# An antibody Fv against a bacterial gamma-butyrobetaine hydroxylase-like domain

A glutamine in one of the target's loops lies where the two antibody chains meet, touched by both VH and VL. The target is a bacterial gamma-butyrobetaine hydroxylase-like N-terminal domain-containing protein. All structures and binding effects described here are computed, not measured.

Target sequence: MTVAFQSGESFTFPAEYLRVMSPSAEVQGHSPLDRKTVGGKRSVGIVDLEQVGNYALKIIFDDQHDTGMYTWDLLYQLGRDHDALWAEYLGELEAKGLSRDVPGQA

Starting Fv: VH: QVQLVQSGAEVKKPGASVKVSCKASGYTFTDYNINWMRQAPGQGLEWMGWIVTKRGKAKYADKFQGRVTFTLDTSISTAYMELSRLRSDDTAVYYCARKDSDNIVLDYWGQGTLVTVSS VL: DVVMTQSPLSLPVTLGQPASISCRSSQSLDDDDGDTPLHWYLQKPGQSPQLLIYKVSNRFSGVPDRFSGSGSGTDFTLKISRVEAEDVGVYYCMQFTYNPSTFGQGTKLEIK

In silico complex, binder last:
């Protein structure tokens, strides 16, 4: 998914990245201390996009995750901070003994 | 009150196609996506794929890719599954079910449609 | 694909006695903490599957409190505290964490 902003910046978002950074309660947890690291999403794809008012996109993934509402501000932040957030995510997977892969697919 | 009512049993020859309907009532059809499953006689349940009821985008399990098509008629709150190039091992009861996204579960199922494929 | 393995496959039970069904997944379902979409269904003879337990331990509306679910990780259990005649049928576990969604092979509960 590629998004162009009025700043002139344009970002391309891998589906896995959007999926694991989903703002839904099941991915973000209920407090900063309860943040969740979601593994096994390497092969996830986007099925559809739904505009929600003028402020956000609802992204529908092929694992049927559809509860994440991505504001334009969030998408901008995810685009600007991609390398740092991805590196942090990979570190969290390793620390928790998780993988990007579903077992038996690696 | 929530109800999914499927079309009646079908008998087909190998090589034919079948189209099963699933009519929803008691809720807003486009608020819940529809999943399709099947169950061969004396066998367990097998997931076939799903369709986004708001926009009609469908995803299919790899096994059925190229033979199955999911469609909608939102004006009558109805989902359809069409399976082509039928073979004898497609004999099964076919089910639709709605997905509750908050609980990530198939909460209500249709009554099932028996499709028999015989020469 | 995530393989769901049920044990036992056949469960004859005396009326009024407890029953227990095991479901084991080929990978952990815990990575959605608090939202582990492991579900239990009952298919009564001649009927479609009906939801009993969702997200490991939550009873669906209208399900008697003699049904309970527990577990985490790869190991999950459905228990019936006192089996009644209406409990006869095939029990399935199902995971919704990973694509494709998969079911256990079923446990047939019968009154002996």
């Amino acid at each position: 998914m590629t998004v162009a902003f009025q700043s002139g910046e344009s970002f391309t978002f891998p589906a896995e990245y959007l999926r694991v950074m989903s703002p839904s309660a099941e991915v973000q947890g209920h407090s900063p201390l309860d943040r969740k690291t979601v593994g096994g999403k390497r092969s996830v794809g986007i099925v559809d996009l739904e505009q929600v008012g003028n402020y956000a996109l609802k992204i529908i993934f092929d694992d049927q995750h559809d509860t994440g509402m991505y504001t334009w501000d969030l998408l901008y932040q995810l685009g600007r901070d991609h390398d740092a957030l991805w590196a942090e995510y990979l570190g969290e997977l390793e620390a928790k003994g998780l993988s990007r892969d579903v077992p038996g697919q690696a | 009150q929530v109800q999914l009512v499927q079309s009646g049993a079908e008998v087909k020859k190998p090589g034919a196609s079948v189209k099963v309907s699933c009519k929803a009532s008691g809720y807003t059809f486009t608020d819940y996506n529809i999943n399709w499953m099947r169950q061969a006689p004396g066998q367990g349940l097998e997931w076939m794929g799903w369709i986004v009821t708001k926009r009609g985008k469908a995803k299919y399990a790899d096994k059925f890719q190229g033979r199955v098509t999911f469609t909608l008629d939102t004006s009558i709150s109805t989902a359809y599954m069409e399976l082509s190039r039928l073979r004898s091992d497609d004999t099964a009861v076919y089910y639709c079910a709605r997905k509750d996204s908050d609980n990530i579960v198939l909460d209500y199922w249709g009554q099932g449609t028996l499709v028999t494929v015989s020469s | 694909d995530v393989v769901m393995t049920q044990s036992p496959l056949s469960l004859p039970v005396t009326l009024g006695q407890p029953a227990s069904i095991s479901c084991r997944s080929s990978q952990s379902l815990d990575d959605d903490d608090g939202d582990t979409p492991l579900h239990w269904y009952l298919q009564k003879p001649g009927q479609s599957p009906q939801l009993l337990i969702y997200k490991v331990s939550n009873r669906f509306s209208g399900v008697p409190d003699r049904f309970s679910g527990s577990g985490s990780g790869t190991d999950f259990t459905l228990k019936i505290s006192r089996v009644e005649a209406e409990d006869v049928g095939v029990y399935y576990c199902m995971q919704f964490t990973y694509n494709p969604s998969t079911f256990g092979q079923g446990t047939k509960l019968e009154i002996k």

Numbering is sequential along each chain and follows no antibody scheme. Binder residues carry VH or VL, and residues without a prefix, such as that glutamine, Q64, are the target's. Each step makes one or more swaps in the running best and is compared with it.

## Around Q64 and the flanking loops

Does VH N35G strengthen the binder's hold on the target? No, predicted binding gets weaker. VH N35, in CDR-H1, hydrogen bonds to Q64, and glycine has no side chain to do so. That loss is a likely cause, though the variant cannot be placed reliably on the target. The starting design remains the running best.

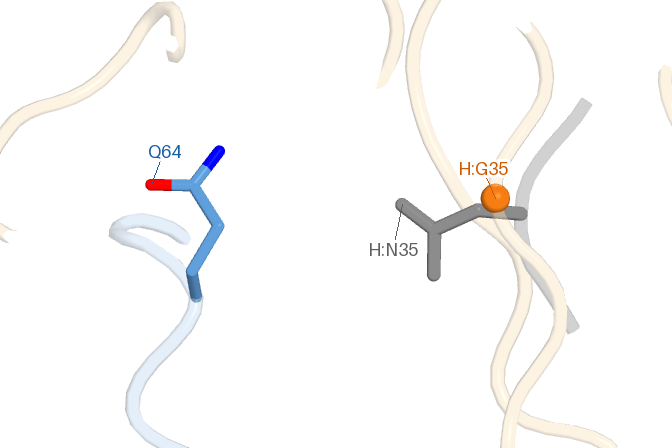
VH N35G beside target Q64, with the old side chain in gray, the new one in orange and the target in blue. These views use one predicted model apiece and draw its polar contacts as dashes; the description keeps to bonds found in a majority of the models.

Would a variant with VH R55Y, VH S101R and VL D33Y bind less well than the running best? Yes, it is predicted to bind less well. Beforehand, VH R55 forms a salt bridge with D48, VH S101 hydrogen bonds to D66, and VL D33 rests against K36. The variant has no trustworthy pose, and the damage cannot be assigned to any one swap. All three are dropped.

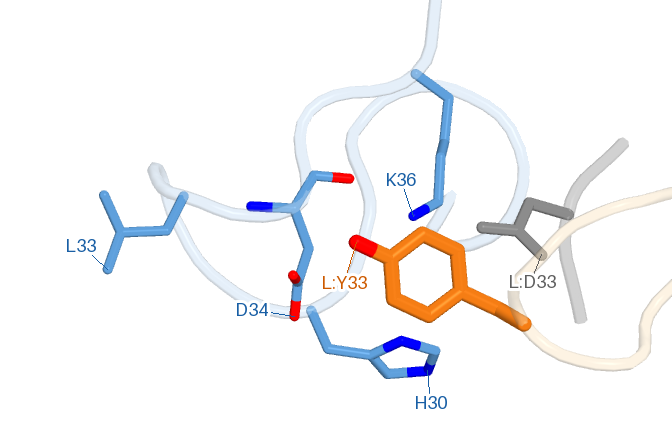
VL D33Y, with the variant laid onto the earlier pose, near target H30, L33, D34 and K36.

## The surface around R19, H65 and K41

Does the VL D32T variant retain less affinity than the running best? No, it is predicted to hold more. In CDR-L1, VL D32 only grazes V38. Threonine hydrogen bonds to R19 and packs against V20 and V38, while its backbone pairs with that of K36. A small, uncharged side chain with a hydroxyl seems to suit a spot that combines an arginine with nonpolar valines. The swap is kept.

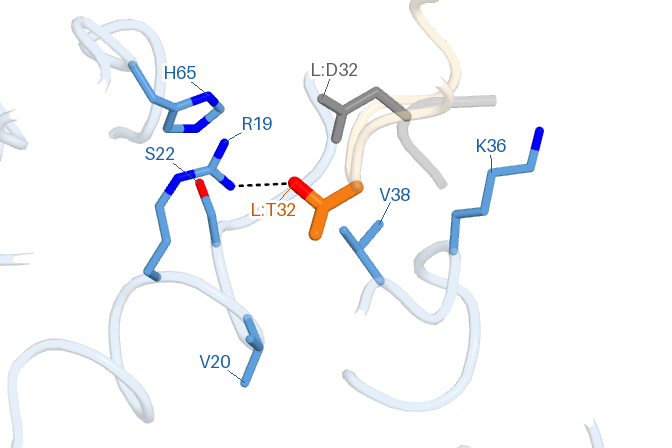
VL D32T, with the old binder laid onto the new pose, among target R19, V20, K36 and V38.

What is the binding outcome of VH I104R? Predicted binding improves. The isoleucine in CDR-H3 has no lasting contact with the target, whereas arginine reaches the backbone of D63 with a hydrogen bond and lies against H65. VL D33 also gains a hydrogen bond to H65. These gains apparently outweigh the cost of placing a positive charge near R19, and the swap is carried forward.

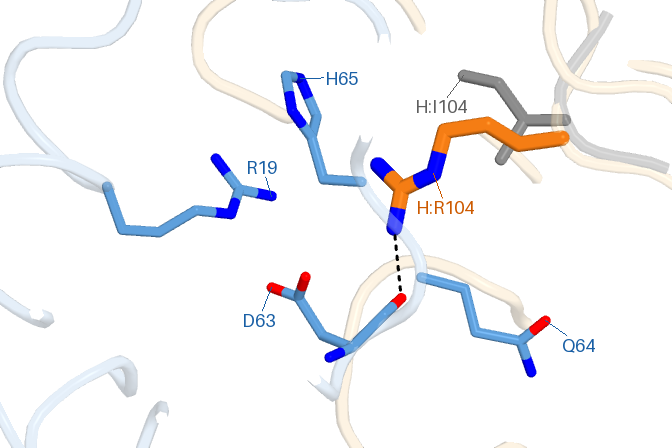
VH I104R with target R19, D63, Q64 and H65.

Is VL T97Y worth synthesizing for tighter binding? No, it is predicted to bind worse. This CDR-L3 position keeps its backbone hydrogen bond to K41, and tyrosine adds packing on K41 and a bond to the G39 backbone. Elsewhere, however, VL D31 loses a salt bridge with R19, and VH R104 leaves D63 and H65 to pair with E26, close to the like charge of K41. The disturbance probably costs more than the local gains repay, so VL T97 stays.

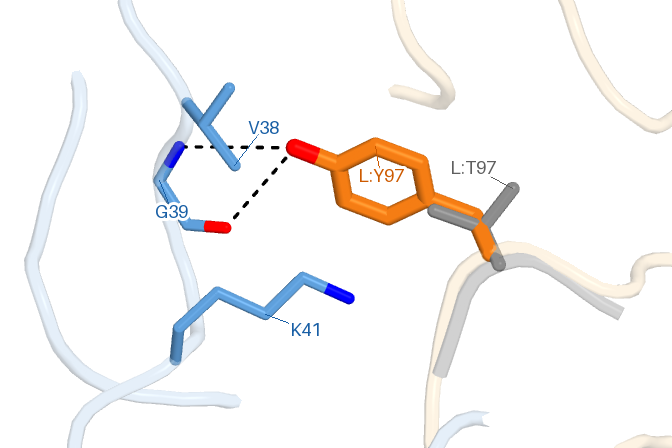
VL T97Y with target V38, G39 and K41.

Do VH R104P, VL D31N and VL N99D together strengthen the hold on the target? No, predicted binding gets far weaker, and the set is discarded. With no dependable pose, only the old contacts offer clues. Proline cannot reach D63 and H65 as VH R104 does, and asparagine lacks the charge that pairs VL D31 with R19. VL N99 lies against D62 and D63, where another acid could be repelled. Any of these may contribute.

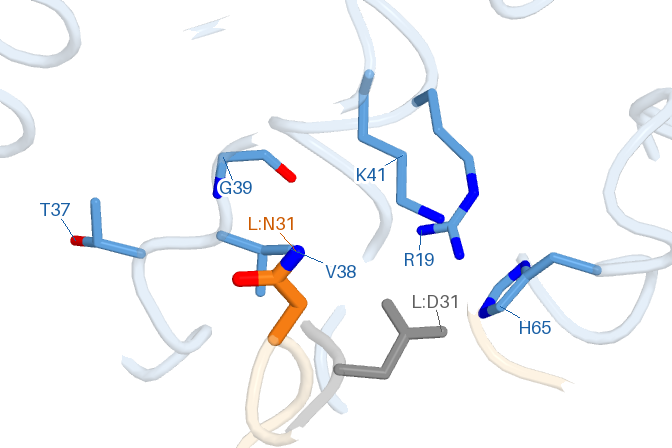
VL D31N, with the variant laid onto the earlier pose, near target R19, V38, G39 and K41.

Would VL D31Q alone bind less well than the running best? Yes, far less well in the prediction. Glutamine gives up the salt bridge with R19 and instead touches V38 and bonds to the G39 backbone. Its neighbour VL T32 loses R19 and V20, and VH R104 comes off H65. The aspartate's charge thus appears both to hold R19 and to help position the loop. VL D31 is retained.

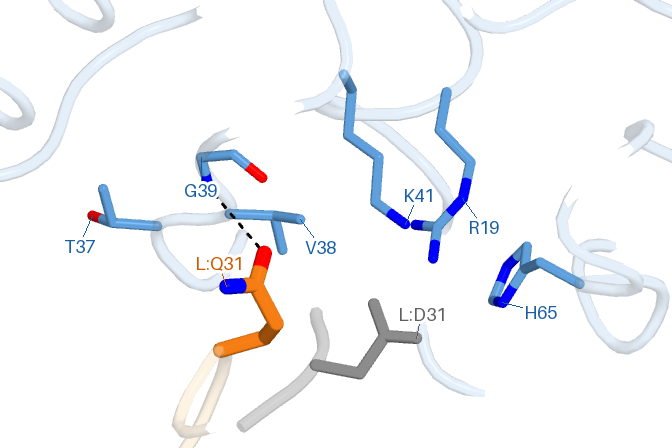
VL D31Q with target R19, V38, G39 and H65.

Does the VL T32S variant retain less affinity? No, its computed affinity is about the same. Serine preserves the hydrogen bond to R19, the backbone pairing with K36 and the contact with V38, but no longer packs against V20. This suggests that the hydroxyl and small size matter more than threonine's methyl group. The running best keeps threonine.

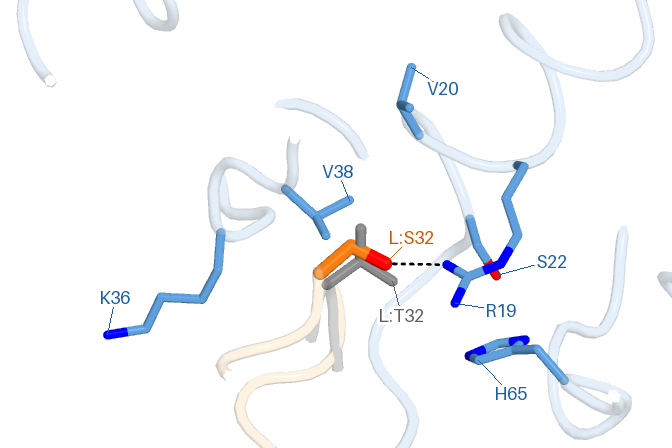
VL T32S among target R19, V20, K36 and V38.

## Along CDR-L3 and CDR-L1

How does VL F96M affect binding? Modelled binding improves, and the swap joins the running best. Phenylalanine packs against Q64, while methionine only brushes D63 and Q64, and VL D33 loses its hydrogen bond to H65. The contacts do not explain the gain. A flexible side chain may simply fit beside Q64 more easily than a rigid ring.

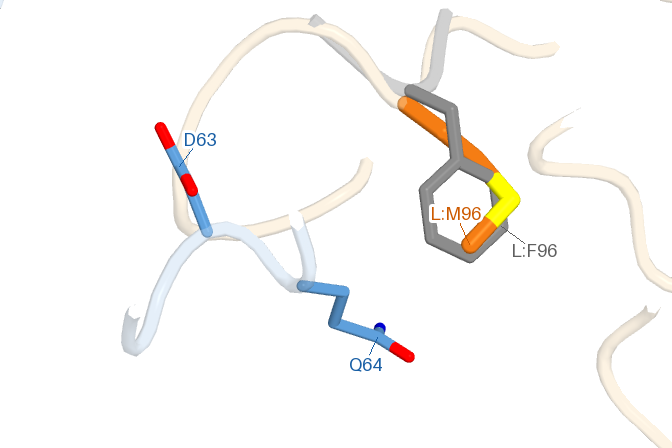
VL F96M beside target D63 and Q64.

Is VL D33T worth making if the goal is tighter binding? No, it is expected to bind worse. By now VL D33 rests on S24, and threonine does the same, while VH R104 gains contact with Q64. Nothing here clearly accounts for the decline, although the negative charge might help at longer range. The aspartate stays.

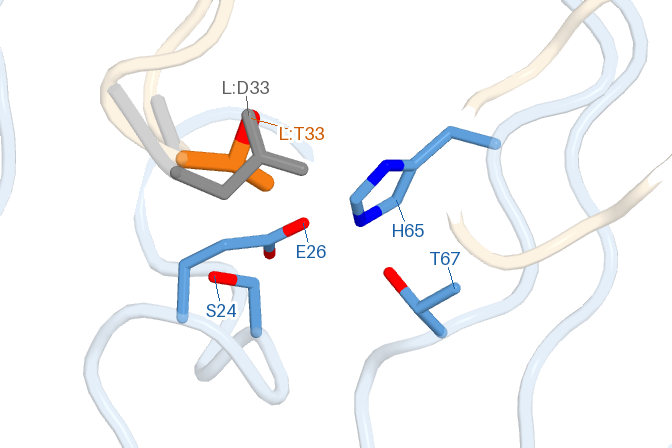
VL D33T with target S24, E26, H65 and T67.

Does VL T32W tighten the binder's grip? No, predicted binding is much weaker. Tryptophan lies against R35, K36 and V38, but the hydrogen bond to R19, the packing on V20 and the backbone pairing with K36 all disappear. The ring is probably too large to sit where threonine does, and the swap is rejected.

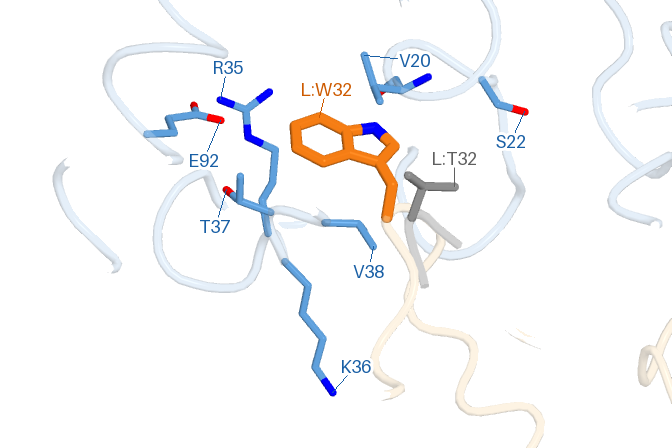
VL T32W among target V20, R35, K36 and V38.

Would a variant with VL Q27M, VL D30L and VL M96I bind less well than the running best? No, it is predicted to bind better. Glancing contacts become real packing: VL M27 on V102 and P103, VL L30 on K36, and VL I96 on Q64. Nonpolar side chains can suit even lysine and glutamine, whose polar tips sit on hydrocarbon stems.

The backbone of VL D1 also gains a hydrogen bond with that of P103, while VH K57 loses a salt bridge with D48 and VL Y98 loses a bond to the G39 backbone. All three swaps go forward, and none can be credited alone.

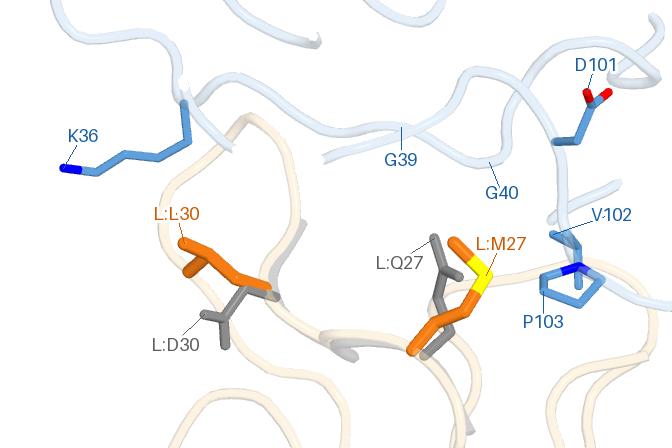
VL Q27M and VL D30L with target K36, V102 and P103.

## CDR-H1 at Q64, CDR-H2 at the acidic strand

Does the VH N35L variant retain less affinity than the running best? Yes, it is predicted to retain far less. Leucine is close to asparagine in size but cannot make its hydrogen bond to Q64, and hardly touches that residue. A new bond from VL S101 to Q64 does not appear to compensate. Together with the glycine result, this points to the polar amide as the useful feature. VH N35 stays.

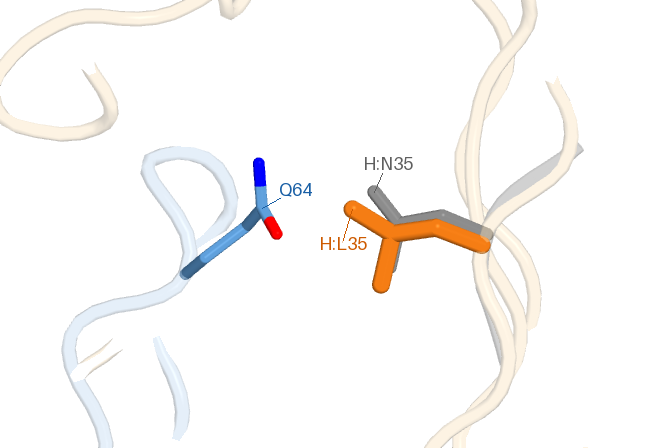
VH N35L beside target Q64.

What does VH K54Q do to binding? Predicted binding is essentially unchanged. The lysine's salt bridge with E50 gives way to a faint contact, while VH K57 regains its salt bridge with D48. Either the E50 pairing contributes little or the regained one offsets its loss. The running best keeps VH K54.

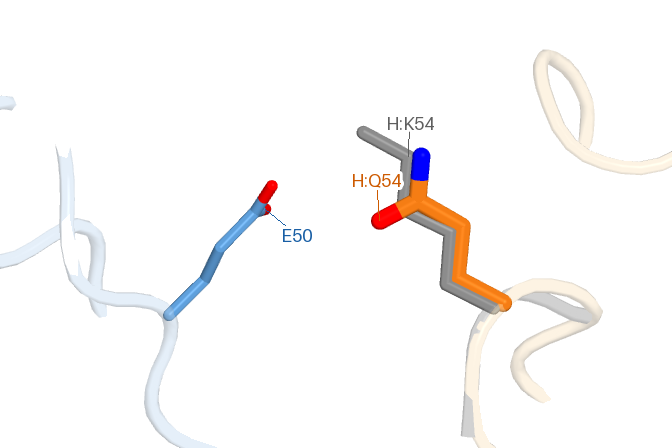
VH K54Q beside target E50.

Is VH R55N worth synthesizing for a tighter binder? Probably not, as computed binding looks unchanged. Arginine packs against D48 and forms a salt bridge with it. Asparagine hydrogen bonds to the same residue, and VH K57 takes over the salt bridge. The basic residues of CDR-H2 seem able to cover for one another. The swap is not adopted.

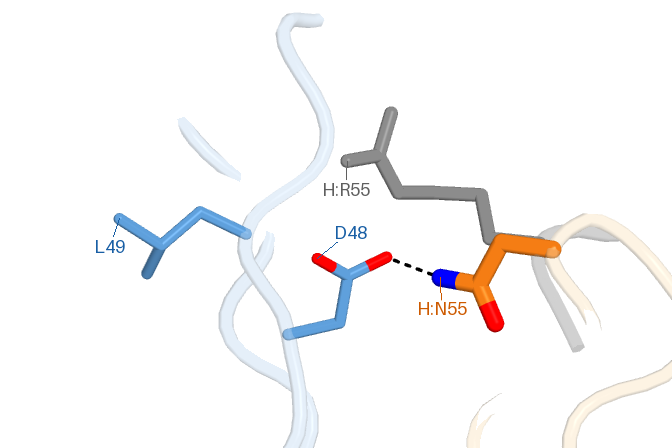
VH R55N with target D48 and L49.

## Across CDR-H3 and the VL loops

Do VH K99N, VL T32S and VL P37L together strengthen binding? No, it becomes far weaker in the prediction. VH K99 packs against Q64, bonds to its backbone and forms a salt bridge with D66, whereas asparagine offers only a hydrogen bond to Q64. VH S101 also loses D66, and VL I96 comes away from Q64.

VL S32 again keeps R19, K36 and V38, and it made little difference on its own earlier, so suspicion falls on the other swaps. Losing the lysine is a plausible cause, but VL P37L could reshape CDR-L1 even though neither residue there steadily touches the target. None of the three is kept.

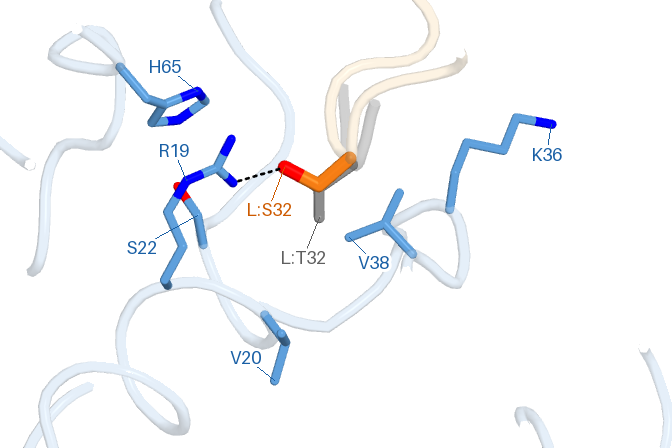
VL T32S with target R19, V20, K36 and V38.

Would VL T32W, made in the current running best, bind less well? Yes, it is again predicted to bind far less well. This time the backbone pairing with K36 survives, the ring lies against S22, R35 and V38, and VH R104 gains a salt bridge with D63. Both tryptophan variants lose R19 and V20. Since serine does without V20 at little cost, the lost R19 bond and the added bulk are the likelier causes. Threonine stays.

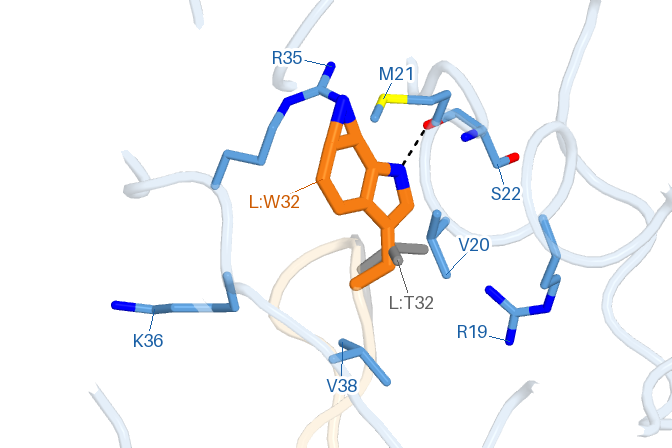
VL T32W among target R19, S22, R35, K36 and V38.

Does a variant with VL T97R, VL N99H and VL P100L retain less affinity? Yes, its predicted affinity is much lower. VL R97 keeps the backbone bond to K41 and adds a bond to the G39 backbone, but brings a positive charge close to K41. VL H99 still touches D62 yet loses asparagine's contacts with D63 and Q105, and VL L100 lacks proline's light touch on Q105. The bond from VL D1 to P103 also goes. Repulsion and a reshaped CDR-L3 may both contribute, but their effects cannot be separated. The set is dropped.

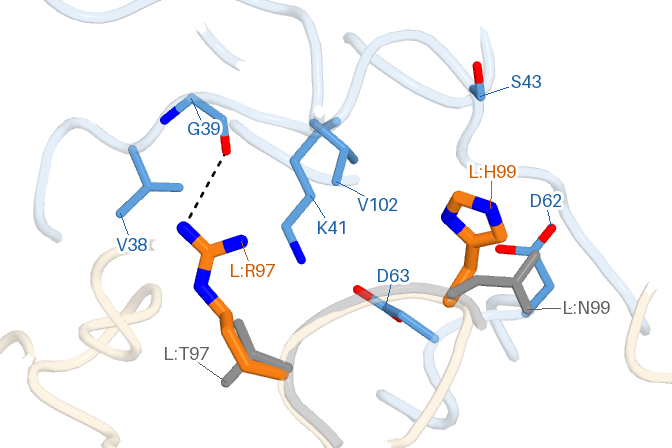
VL T97R and VL N99H with target G39, K41, D62 and D63.

## The whole interface

The best design overall carries VH I104R with VL Q27M, VL D30L, VL D32T and VL F96I, the last by way of methionine. It is predicted to bind far better than the start, and its interface is modelled with confidence.

Final Fv: VH: QVQLVQSGAEVKKPGASVKVSCKASGYTFTDYNINWMRQAPGQGLEWMGWIVTKRGKAKYADKFQGRVTFTLDTSISTAYMELSRLRSDDTAVYYCARKDSDNRVLDYWGQGTLVTVSS VL: DVVMTQSPLSLPVTLGQPASISCRSSMSLLDTDGDTPLHWYLQKPGQSPQLLIYKVSNRFSGVPDRFSGSGSGTDFTLKISRVEAEDVGVYYCMQITYNPSTFGQGTKLEIK

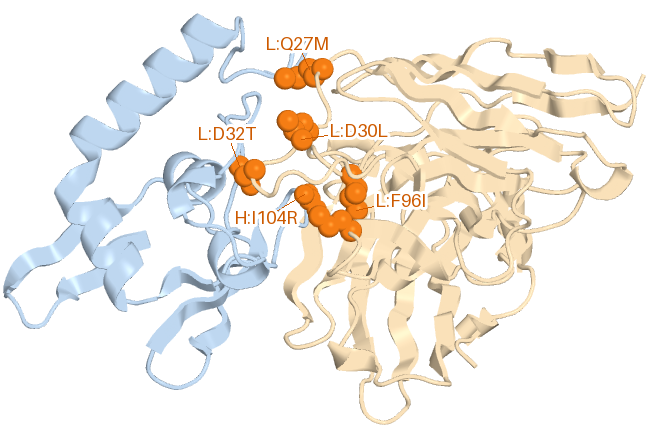
The whole final complex, with the target in pale blue, the binder in pale orange and the side chains that differ from the start as orange spheres.

The predictions favor specific polar partners for Q64 and R19. At Q64, that means an amide at VH 35, with VH W50 and an aliphatic residue at VL 96 alongside. Lysine at VH 99, which links Q64 and D66, probably belongs here too, though it is never changed alone. At R19, they favor aspartate at VL 31 and a small hydroxyl side chain, threonine or serine, at VL 32.

Around these anchors, arginine is preferred to isoleucine at VH 104, although its contacts shift between models, and aspartate is preferred to threonine at VL 33. Nonpolar side chains at VL 27 and VL 30, facing V102, P103 and K36, are supported only as part of a group. The strand bearing D48 and E50 is more forgiving, accepting a neutral amide at either VH 54 or VH 55.

The predictions argue against removing the hydrogen bond at VH 35, neutralizing VL 31, or placing a large aromatic ring at VL 32 or VL 97. On this target, extra contact is not expected to pay when it costs the polar bonds to R19 or Q64.